How does a protein grip a surface that offers so little to hold? The site on this target, a DUF4873 domain-containing protein from Pseudonocardia, was largely made of strands and loops rich in glycine, alanine, valine and proline, with a few charged side chains among them. A binder had to cover those small nonpolar groups while accommodating the charges and the exposed backbone.

The target sequence: MTADDEGYRGPATLVVAGETIDVEVLLDARHEPFDGRLHWSGRVRACRRLGELLGTRGGPAEIRTPGHAAVGTLSEPDPWNRFRITGTGPPPFGLDGPPPPETD

The starting binder, a nanobody of 120 residues: QVQLQESGGGLVQAGGSLRLSCAASGSVSGIILYGWYRQAPGKQRELVAHSFIGSSPYYADSVKGRFTISRDNAKNTVYLQMNSLKPEDTAVYYCNAIQLGSGNVLDNYWGQGTQVTVSS

Predicted complex (target, then binder):
Amino acid sequence: MTADDEGYRGPATLVVAGETIDVEVLLDARHEPFDGRLHWSGRVRACRRLGELLGTRGGPAEIRTPGHAAVGTLSEPDPWNRFRITGTGPPPFGLDGPPPPETD
Amino acid sequence: QVQLQESGGGLVQAGGSLRLSCAASGSVSGIILYGWYRQAPGKQRELVAHSFIGSSPYYADSVKGRFTISRDNAKNTVYLQMNSLKPEDTAVYYCNAIQLGSGNVLDNYWGQGTQVTVSS
């Protein structure tokens, strides 16, 4: 359970390894106190095509949701090809509340 | 380390055009994305355009058809051509680059920003 998370659950489009793949995601974002930056992360629902493209190594991907986009890293697939995706900076979904501070 | 330097901002009348430039220097190999963001006073920073390697550019709905992102890889420079400018485009515009390092580590870099002011 993550306190103070802002989140997104729904469809997304990944651009990865030269391919465009429609997926479902569960994402959240939070400010991390150790570096003062906004971090976002989550899971991509089971997707065999990602496993075929990336194996266990993972790689960079652009993720698009309605009205938003960001770049993150896909990694750490489980046995059902559910990849973790992580990134920093503006997340690929809308946030409620005041704008975060700019750090970088 | 990557340094980003924006230029080309300024004051322009509504309906006019500006071209922003962002030159990347330092250890620039492995940049997989250039992007432009903007932030108006009292508003959240918002994505304007992405140029991600291997895909067509992404544009925010508010700028589609008016703004064009492009790259000159020989100069490590990204551009934002802004046409048909509106007062609502007034903001500080920030260049962004994402560099892929070993182990799939992504590093985010930001420029200091350049002011664009569109008067009616």

All the structures and changes in binding were computed, and none was checked by measurement. Residues are numbered sequentially along each chain, not by an antibody scheme. Each step mutated the current lead, the best design up to that point.

## Step 1: Ser55→Ala

We began in the binder's CDR2, where Ser55 rested against the target's Val15. The Ser55→Ala change was predicted to help binding, and it gave us a new lead. Alanine kept the same contact, and a methyl group probably suited the nonpolar valine better than a hydroxyl did.

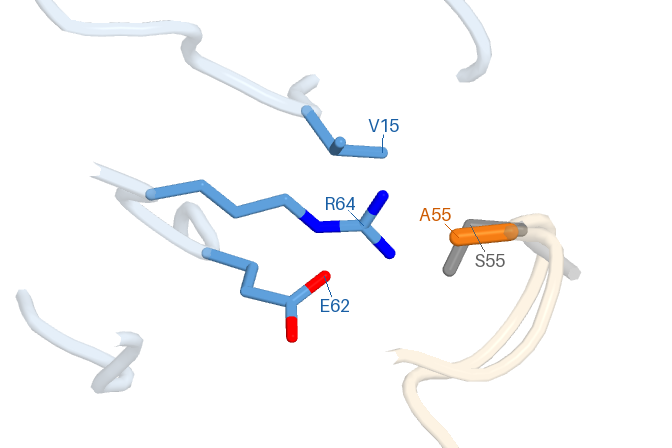
Ser55→Ala beside the target's Val15, Glu62 and Arg64, with the old side chain gray, the new one orange and target residues blue. Here and below, any dashes link polar atoms that lie close in one sampled model; the text follows the consensus of the predictions, so the two can differ.

## Step 2: Tyr58→Ile/Leu106→Gly

Tyr58, in CDR2, lay against the target's Arg64, His68 and Ala69 and hydrogen-bonded to the His68 backbone. Leu106, in CDR3, covered the target's Val71 and Gly72. With both replaced, the predicted outcome was a steep decline, and the lead stood. The variant could not be placed reliably on the target. Losing a ring and a leucine plausibly removed too much packing surface, though neither loss was isolated.

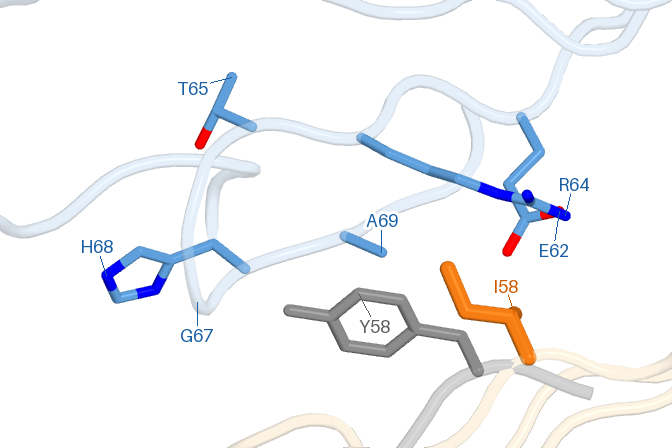
Tyr58→Ile near the target's Arg64, His68 and Ala69.

## Step 3: Asn104→Gln

Asn104, in CDR3, hydrogen-bonded to the backbone of the target's Arg57. It also touched the target's Thr73 and bonded to it through its own backbone. Glutamine here was predicted to be on par with the current lead and was not adopted. Only the backbone bond to Thr73 remained, suggesting that the asparagine's other contacts contributed little.

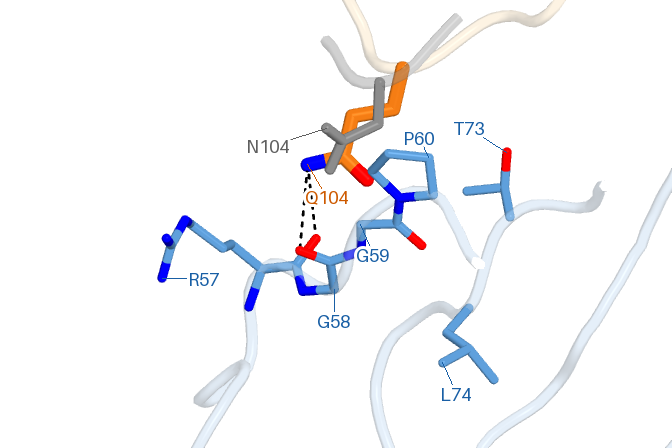
Asn104→Gln beside the target's Arg57 to Pro60 and Thr73.

## Step 4: Phe52→Lys/Ser56→Lys

In CDR2, Phe52 spanned the target's Val15, Ala61, Glu62 and Val71, while the backbone of Ser56 bonded to the target's Arg64. The double change was predicted to hurt binding badly, so we kept the lead. No dependable binding geometry emerged. Lysine may have been a poor substitute for a ring among nonpolar groups, and a positive charge near Arg64 could have added repulsion.

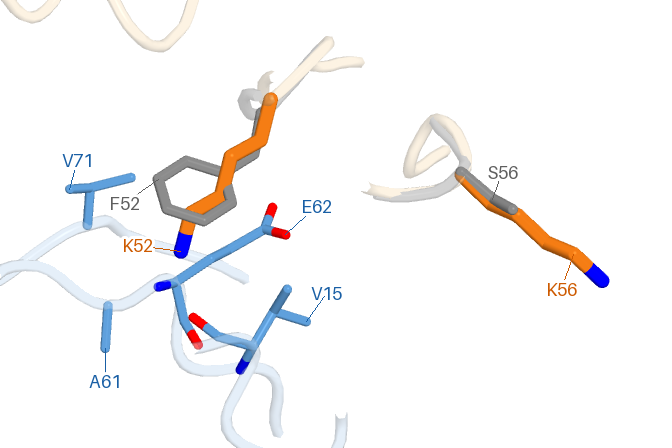
Phe52→Lys/Ser56→Lys laid onto the earlier design's pose, with the target's Val15, Ala61, Glu62 and Val71.

## Step 5: His50→Tyr

His50, also in CDR2, hydrogen-bonded to the target's Glu62 and sat against its Ala69 and Ala70. We changed it to tyrosine, and the computed result was a large decline that left the lead in place. The variant's position on the target was uncertain. Histidine probably combined a compact fit with a well-placed bond to the glutamate, which the longer tyrosine could not reproduce.

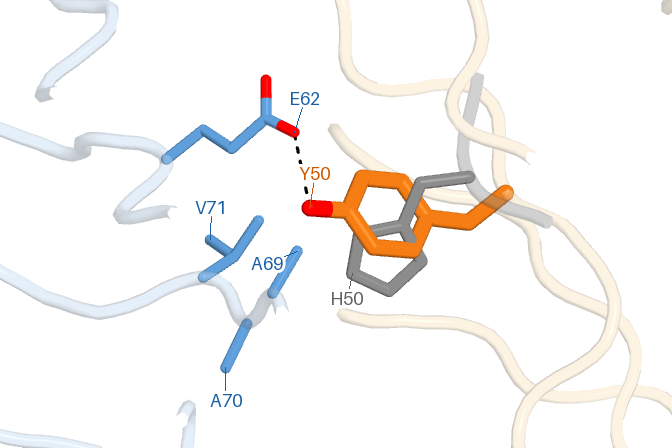
His50→Tyr beside the target's Glu62, Ala69 and Ala70.

## Step 6: Gly101→Leu/Asn104→Leu

Back in CDR3, Gly101 had no consistent partner, and Asn104 still engaged the target's Arg57 and Thr73. With leucine at both positions, the design was predicted to be a better binder and became the lead. Leu101 found no lasting contact. Leu104 traded the hydrogen bonds for packing against the target's Gly58, Gly59 and Thr73, and the binder's Leu106 now reached Thr73 too. Glycines leave room for a nonpolar side chain to lie close to the backbone, which may explain the gain, although Leu101 could have helped by shaping the loop.

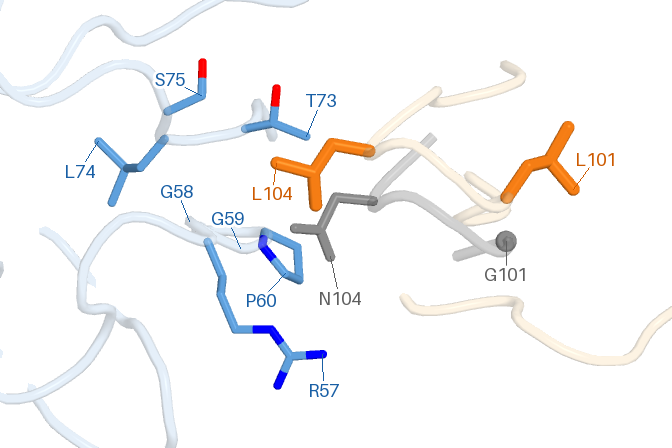
Gly101→Leu/Asn104→Leu near the target's Gly58, Gly59 and Thr73.

## Step 7: Gly30→Asn/Leu33→Asn/Tyr34→Met/Tyr58→Phe

In CDR1, Gly30 and Tyr34 had no regular contact with the target, while Leu33 touched its Val71. Tyr58 held its place against the target's Arg64, His68 and Ala69. Together the four mutations helped predicted binding, and all were carried forward. Asn30 and Met34 made no lasting contacts, Asn33 still met Val71, and the binder's His50 gained packing against the target's Glu62. Phe58 kept the ring contacts without the hydrogen bond to His68, so the hydroxyl appeared dispensable. No single mutation could be given the credit.

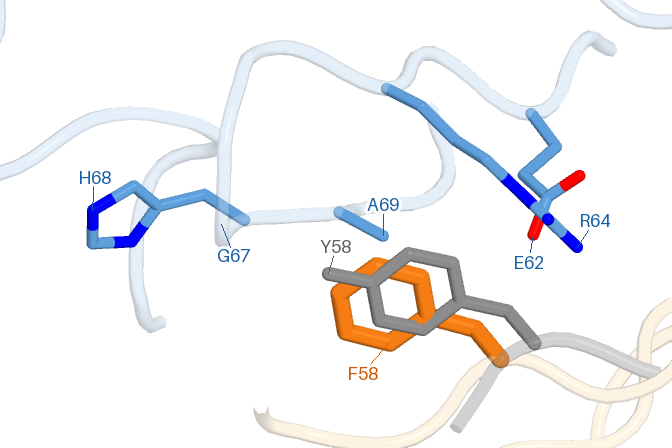
Tyr58→Phe beside the target's Arg64, His68 and Ala69.

## Step 8: Phe52→Ser/Leu104→Arg

Phe52 bridged the target's Val15, Ala61, Glu62 and Val71, and Leu104 covered its Gly58, Gly59 and Thr73. When both were changed, predicted binding fell sharply, and the lead stayed. Ser52 offered only a hydrogen bond to Glu62. Arg104 kept the leucine's contacts and added bonds to Thr73 and the target's Arg57 backbone, while the binder's His50 and Leu106 lost some packing. New hydrogen bonds apparently could not make up for the missing ring, though the arginine may have carried its own cost.

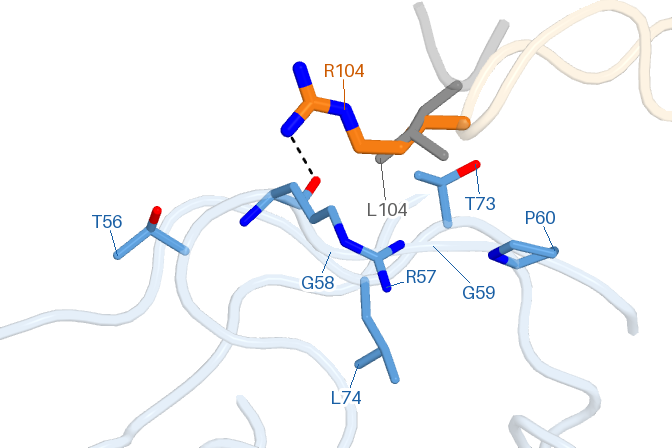
Leu104→Arg beside the target's Arg57, Gly58, Gly59 and Thr73.

## Step 9: Phe58→Asn/Leu106→Asn

Phe58 rested on the target's Arg64, His68 and Ala69, and Leu106 on its Val71, Gly72 and Thr73. The double asparagine variant was predicted to be a poorer binder and was set aside. Asn58 bonded to the target's Glu62, and Asn106 to its Thr73 and Thr86 backbone. Other contacts shifted, with the binder's Ala55 leaving Val15 and its Ser56 releasing Arg64. Polar groups must shed water to form such bonds, so they probably returned less than the lost packing had provided.

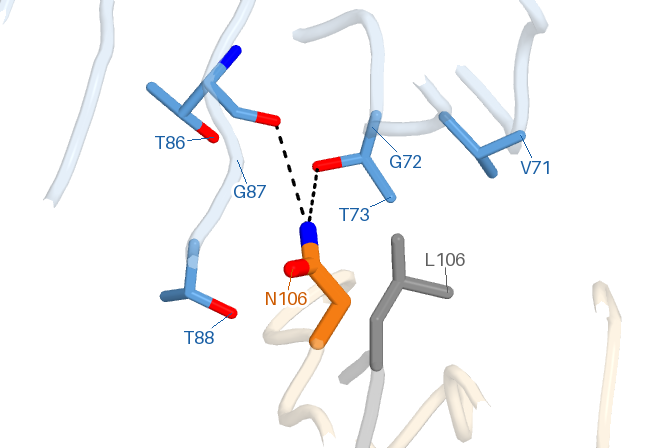
Leu106→Asn near the target's Val71, Thr73 and Thr86.

## Step 10: Pro57→Asn

Pro57, in CDR2, only grazed the target's Arg64. The Pro57→Asn change was neutral for predicted binding and was not kept. Asparagine was just as marginal a neighbor, which likely explained the tolerance. A contact also appeared between the binder's framework Gln44 and the target's Leu95, without evident benefit.

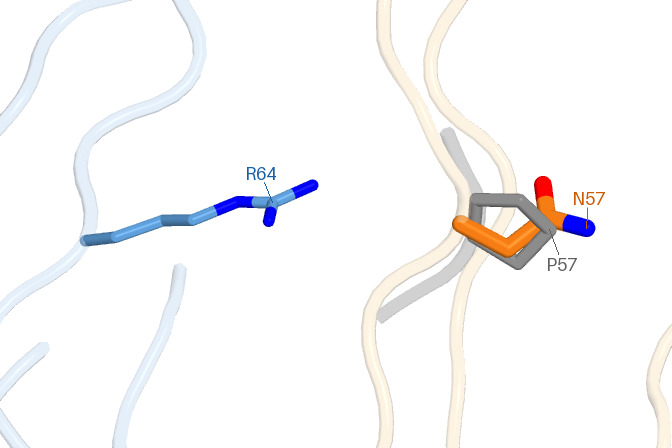
Pro57→Asn near the target's Arg64.

## Step 11: Ala55→Leu/Ser56→Thr

Ala55 touched the target's Val15, and the Ser56 backbone bonded to its Arg64. We enlarged both residues, and the modelled outcome was a decline, leaving the lead unchanged. Thr56 preserved the bond, but Leu55 no longer settled against the target. The lost contact suggested that position 55 suited a small side chain, although the two mutations were not separated.

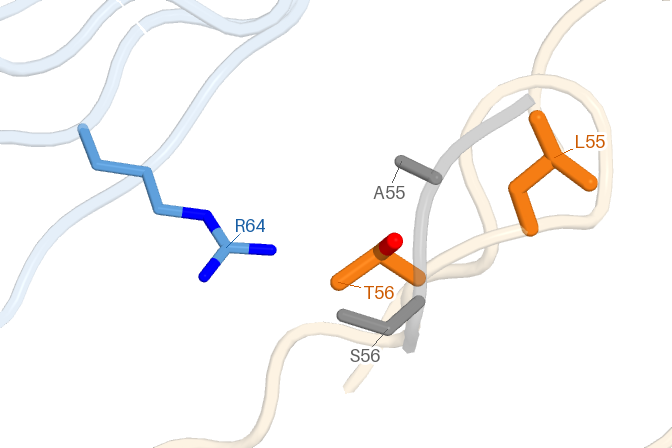
Ala55→Leu/Ser56→Thr with the old binder laid onto the new pose, near the target's Arg64.

## Step 12: Phe52→Leu/Ser56→Gly

Here the mutations fell on the ring spanning the target's Val15, Ala61, Glu62 and Val71, and on the serine bonded to its Arg64. This variant was expected to bind less well than the current lead and was dropped. Gly56 kept the backbone bond, and the binder's Gln44 gained one to the target's Gly97 backbone. But Leu52 reached only Glu62 and Val71, and the binder's Ala55 also lost Val15. Leucine seemed too small to cover the patch, though glycine may also have loosened the loop.

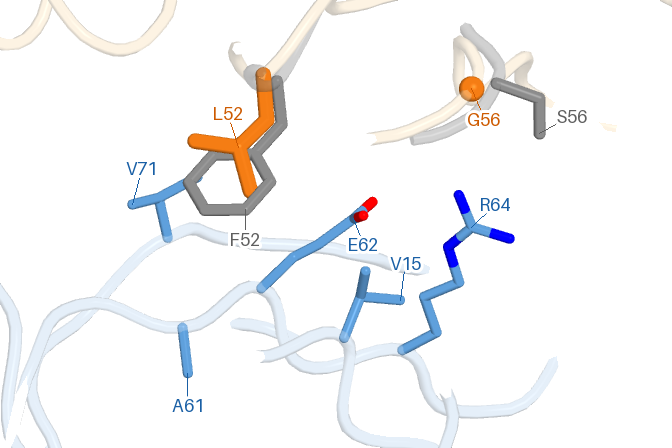
Phe52→Leu/Ser56→Gly with the target's Val15, Ala61, Glu62, Arg64 and Val71.

## Step 13: Asn33→Tyr

Asn33, in CDR1, touched the target's Val71. Changing it to tyrosine hurt predicted binding, so asparagine stayed. Tyr33 still met Val71, but the binder's His50 lost the target's Ala70, and its Leu106 lost Val71 and Thr73. Since both leucine and asparagine had been accommodated here, the likely trouble was a bulky ring disturbing nearby packing.

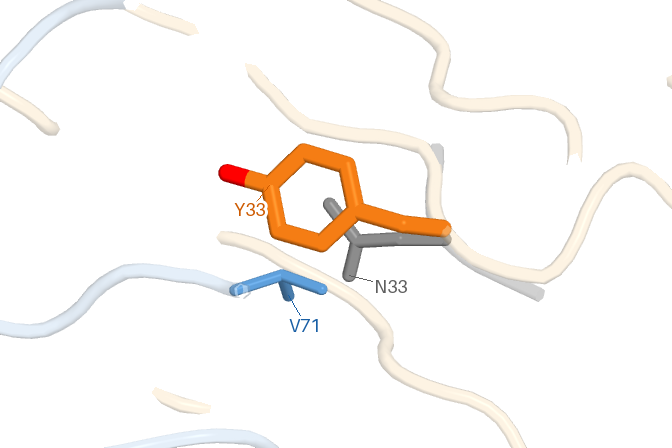
Asn33→Tyr beside the target's Val71.

## Step 14: His50→Ile/Pro57→Asp/Phe58→Tyr/Asn108→Tyr

His50 engaged the target's Glu62, Ala69 and Ala70, and Phe58 its Arg64, His68 and Ala69. Pro57 brushed the target's Arg64, as CDR3's Asn108 did its Arg37 and Thr88. With all four changed, the prediction was a severe decline, and the lead held. No trustworthy arrangement of the complex was found. Isoleucine's inability to hydrogen-bond to Glu62 was a plausible cause, but the other mutations could have contributed.

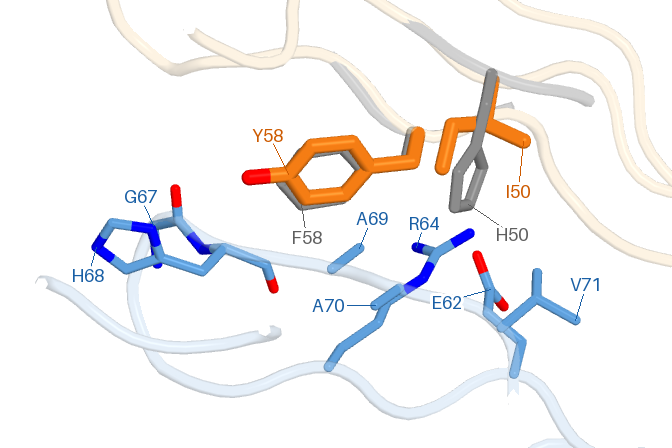
His50→Ile/Phe58→Tyr laid onto the earlier design's pose, with the target's Glu62, Arg64, His68 and Ala69.

## Step 15: His50→Tyr/Phe52→Trp/Leu104→Asn/Asn108→Arg

His50 and Phe52 flanked the target's Glu62, Leu104 covered its Gly58, Gly59 and Thr73, and Asn108 skimmed its Arg37 and Thr88. The variant was predicted to be a far poorer binder and was not pursued. Its placement was unresolved. His50→Tyr alone had produced a similar result, so we learned little about the other mutations.

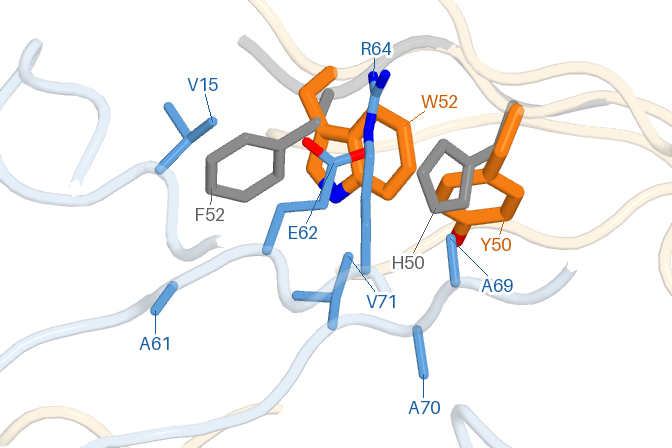
His50→Tyr/Phe52→Trp laid onto the earlier design's pose, with the target's Val15, Glu62, Ala69 and Val71.

## Step 16: Pro57→Glu

We returned to Pro57, at the fringe of the target's Arg64. Glutamate there was computed to be neutral for binding, and the lead kept its proline. Glu57 made only glancing contact with the arginine, so the opposite charges probably never formed a useful salt bridge.

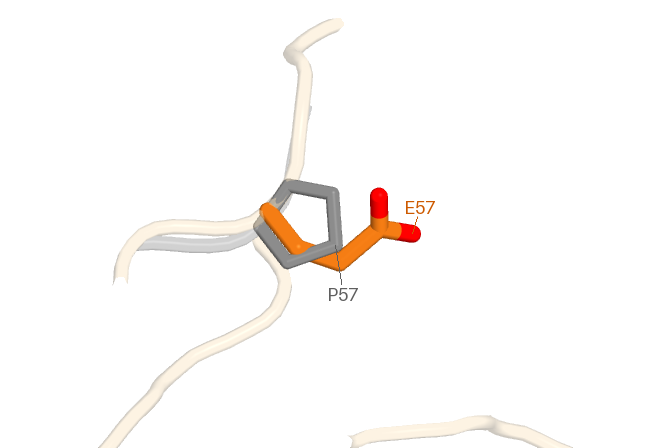
Pro57→Glu, with no target residue close enough to be drawn.

## Step 17: Val28→Thr/Ser56→Thr/Ser102→Pro/Asp107→Glu

Val28 in CDR1 and Ser102 and Asp107 in CDR3 had no persistent partners, while Ser56 bonded to the target's Arg64. Mutating all four brought no appreciable change in predicted binding, and none was retained. Thr56 kept the backbone bond, and the others still made no regular contact. This apparent tolerance of threonine pointed to Leu55 as the likelier problem in step 11.

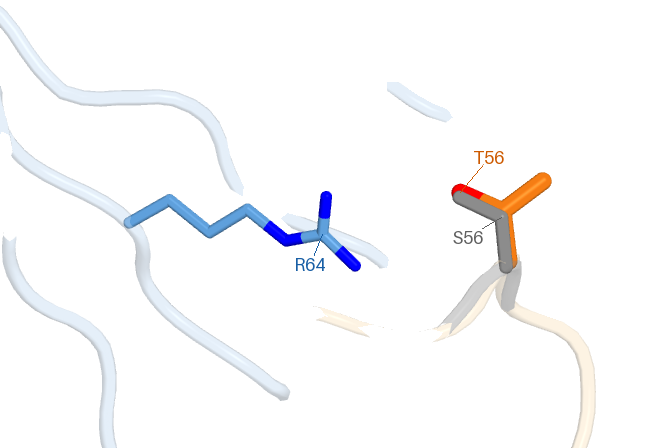
Ser56→Thr near the target's Arg64.

## Step 18: Leu104→Phe

Leu104 lay over the target's Gly58, Gly59 and Thr73. With phenylalanine there, the binder was predicted to be about level with the current lead, which we kept. The ring extended from the target's Arg57 to Pro60, and the residue's backbone bonded to Thr73, but neither it nor the binder's Leu106 still packed against that threonine. Gains and losses seemed to cancel.

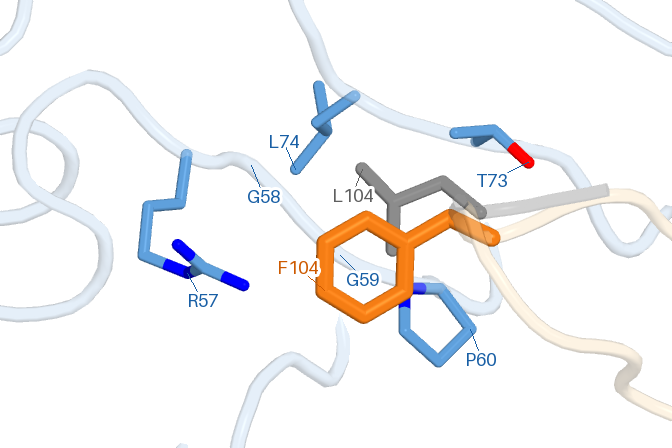
Leu104→Phe beside the target's Arg57 to Pro60 and Thr73.

## What the target wanted

The best design came from step 7 and carried Gly30→Asn/Leu33→Asn/Tyr34→Met/Ser55→Ala/Tyr58→Phe/Gly101→Leu/Asn104→Leu. It was predicted to bind far better than the starting nanobody, with a confidently modelled interface.

Its sequence: QVQLQESGGGLVQAGGSLRLSCAASGSVSNIINMGWYRQAPGKQRELVAHSFIGASPFYADSVKGRFTISRDNAKNTVYLQMNSLKPEDTAVYYCNAIQLLSGLVLDNYWGQGTQVTVSS

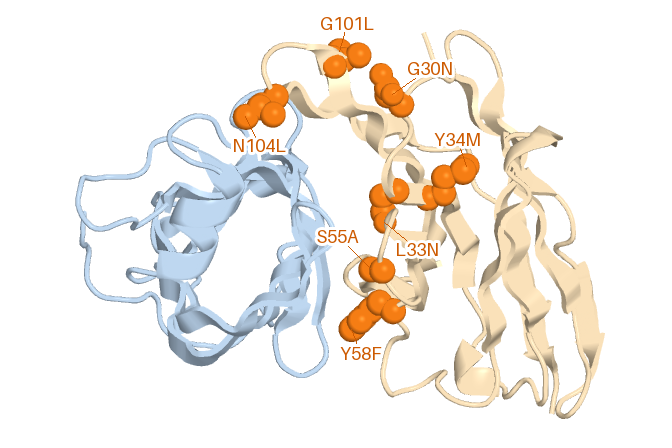
The final complex, with the target pale blue, the binder pale orange and side chains that differ from the start as orange spheres.

The predictions favored close nonpolar packing around a histidine at binder position 50, hydrogen-bonded to the target's Glu62. In CDR2 they also favored phenylalanine at 52 across the target's Val15, Ala61 and Val71, a small alanine at 55, and an aromatic ring at 58 against its Arg64, His68 and Ala69. Position 56 contributed through its backbone, and position 57 tolerated substitution.

In CDR3, the favored design placed leucine or phenylalanine at 104 over the target's Gly58 and Gly59, and leucine at 106 along its Val71 to Thr73. The evidence for 52, 58 and 106, and for the gain at 104, came from combined mutations and was less direct. The binder's Ile32, Tyr37, Leu47, Ile98, Leu100 and Trp110 supplied further packing but were never varied.

The predictions argued against replacing His50, adding bulk at 33 or 55, and exchanging broad packing side chains for small or charged ones, even when new hydrogen bonds came with the exchange.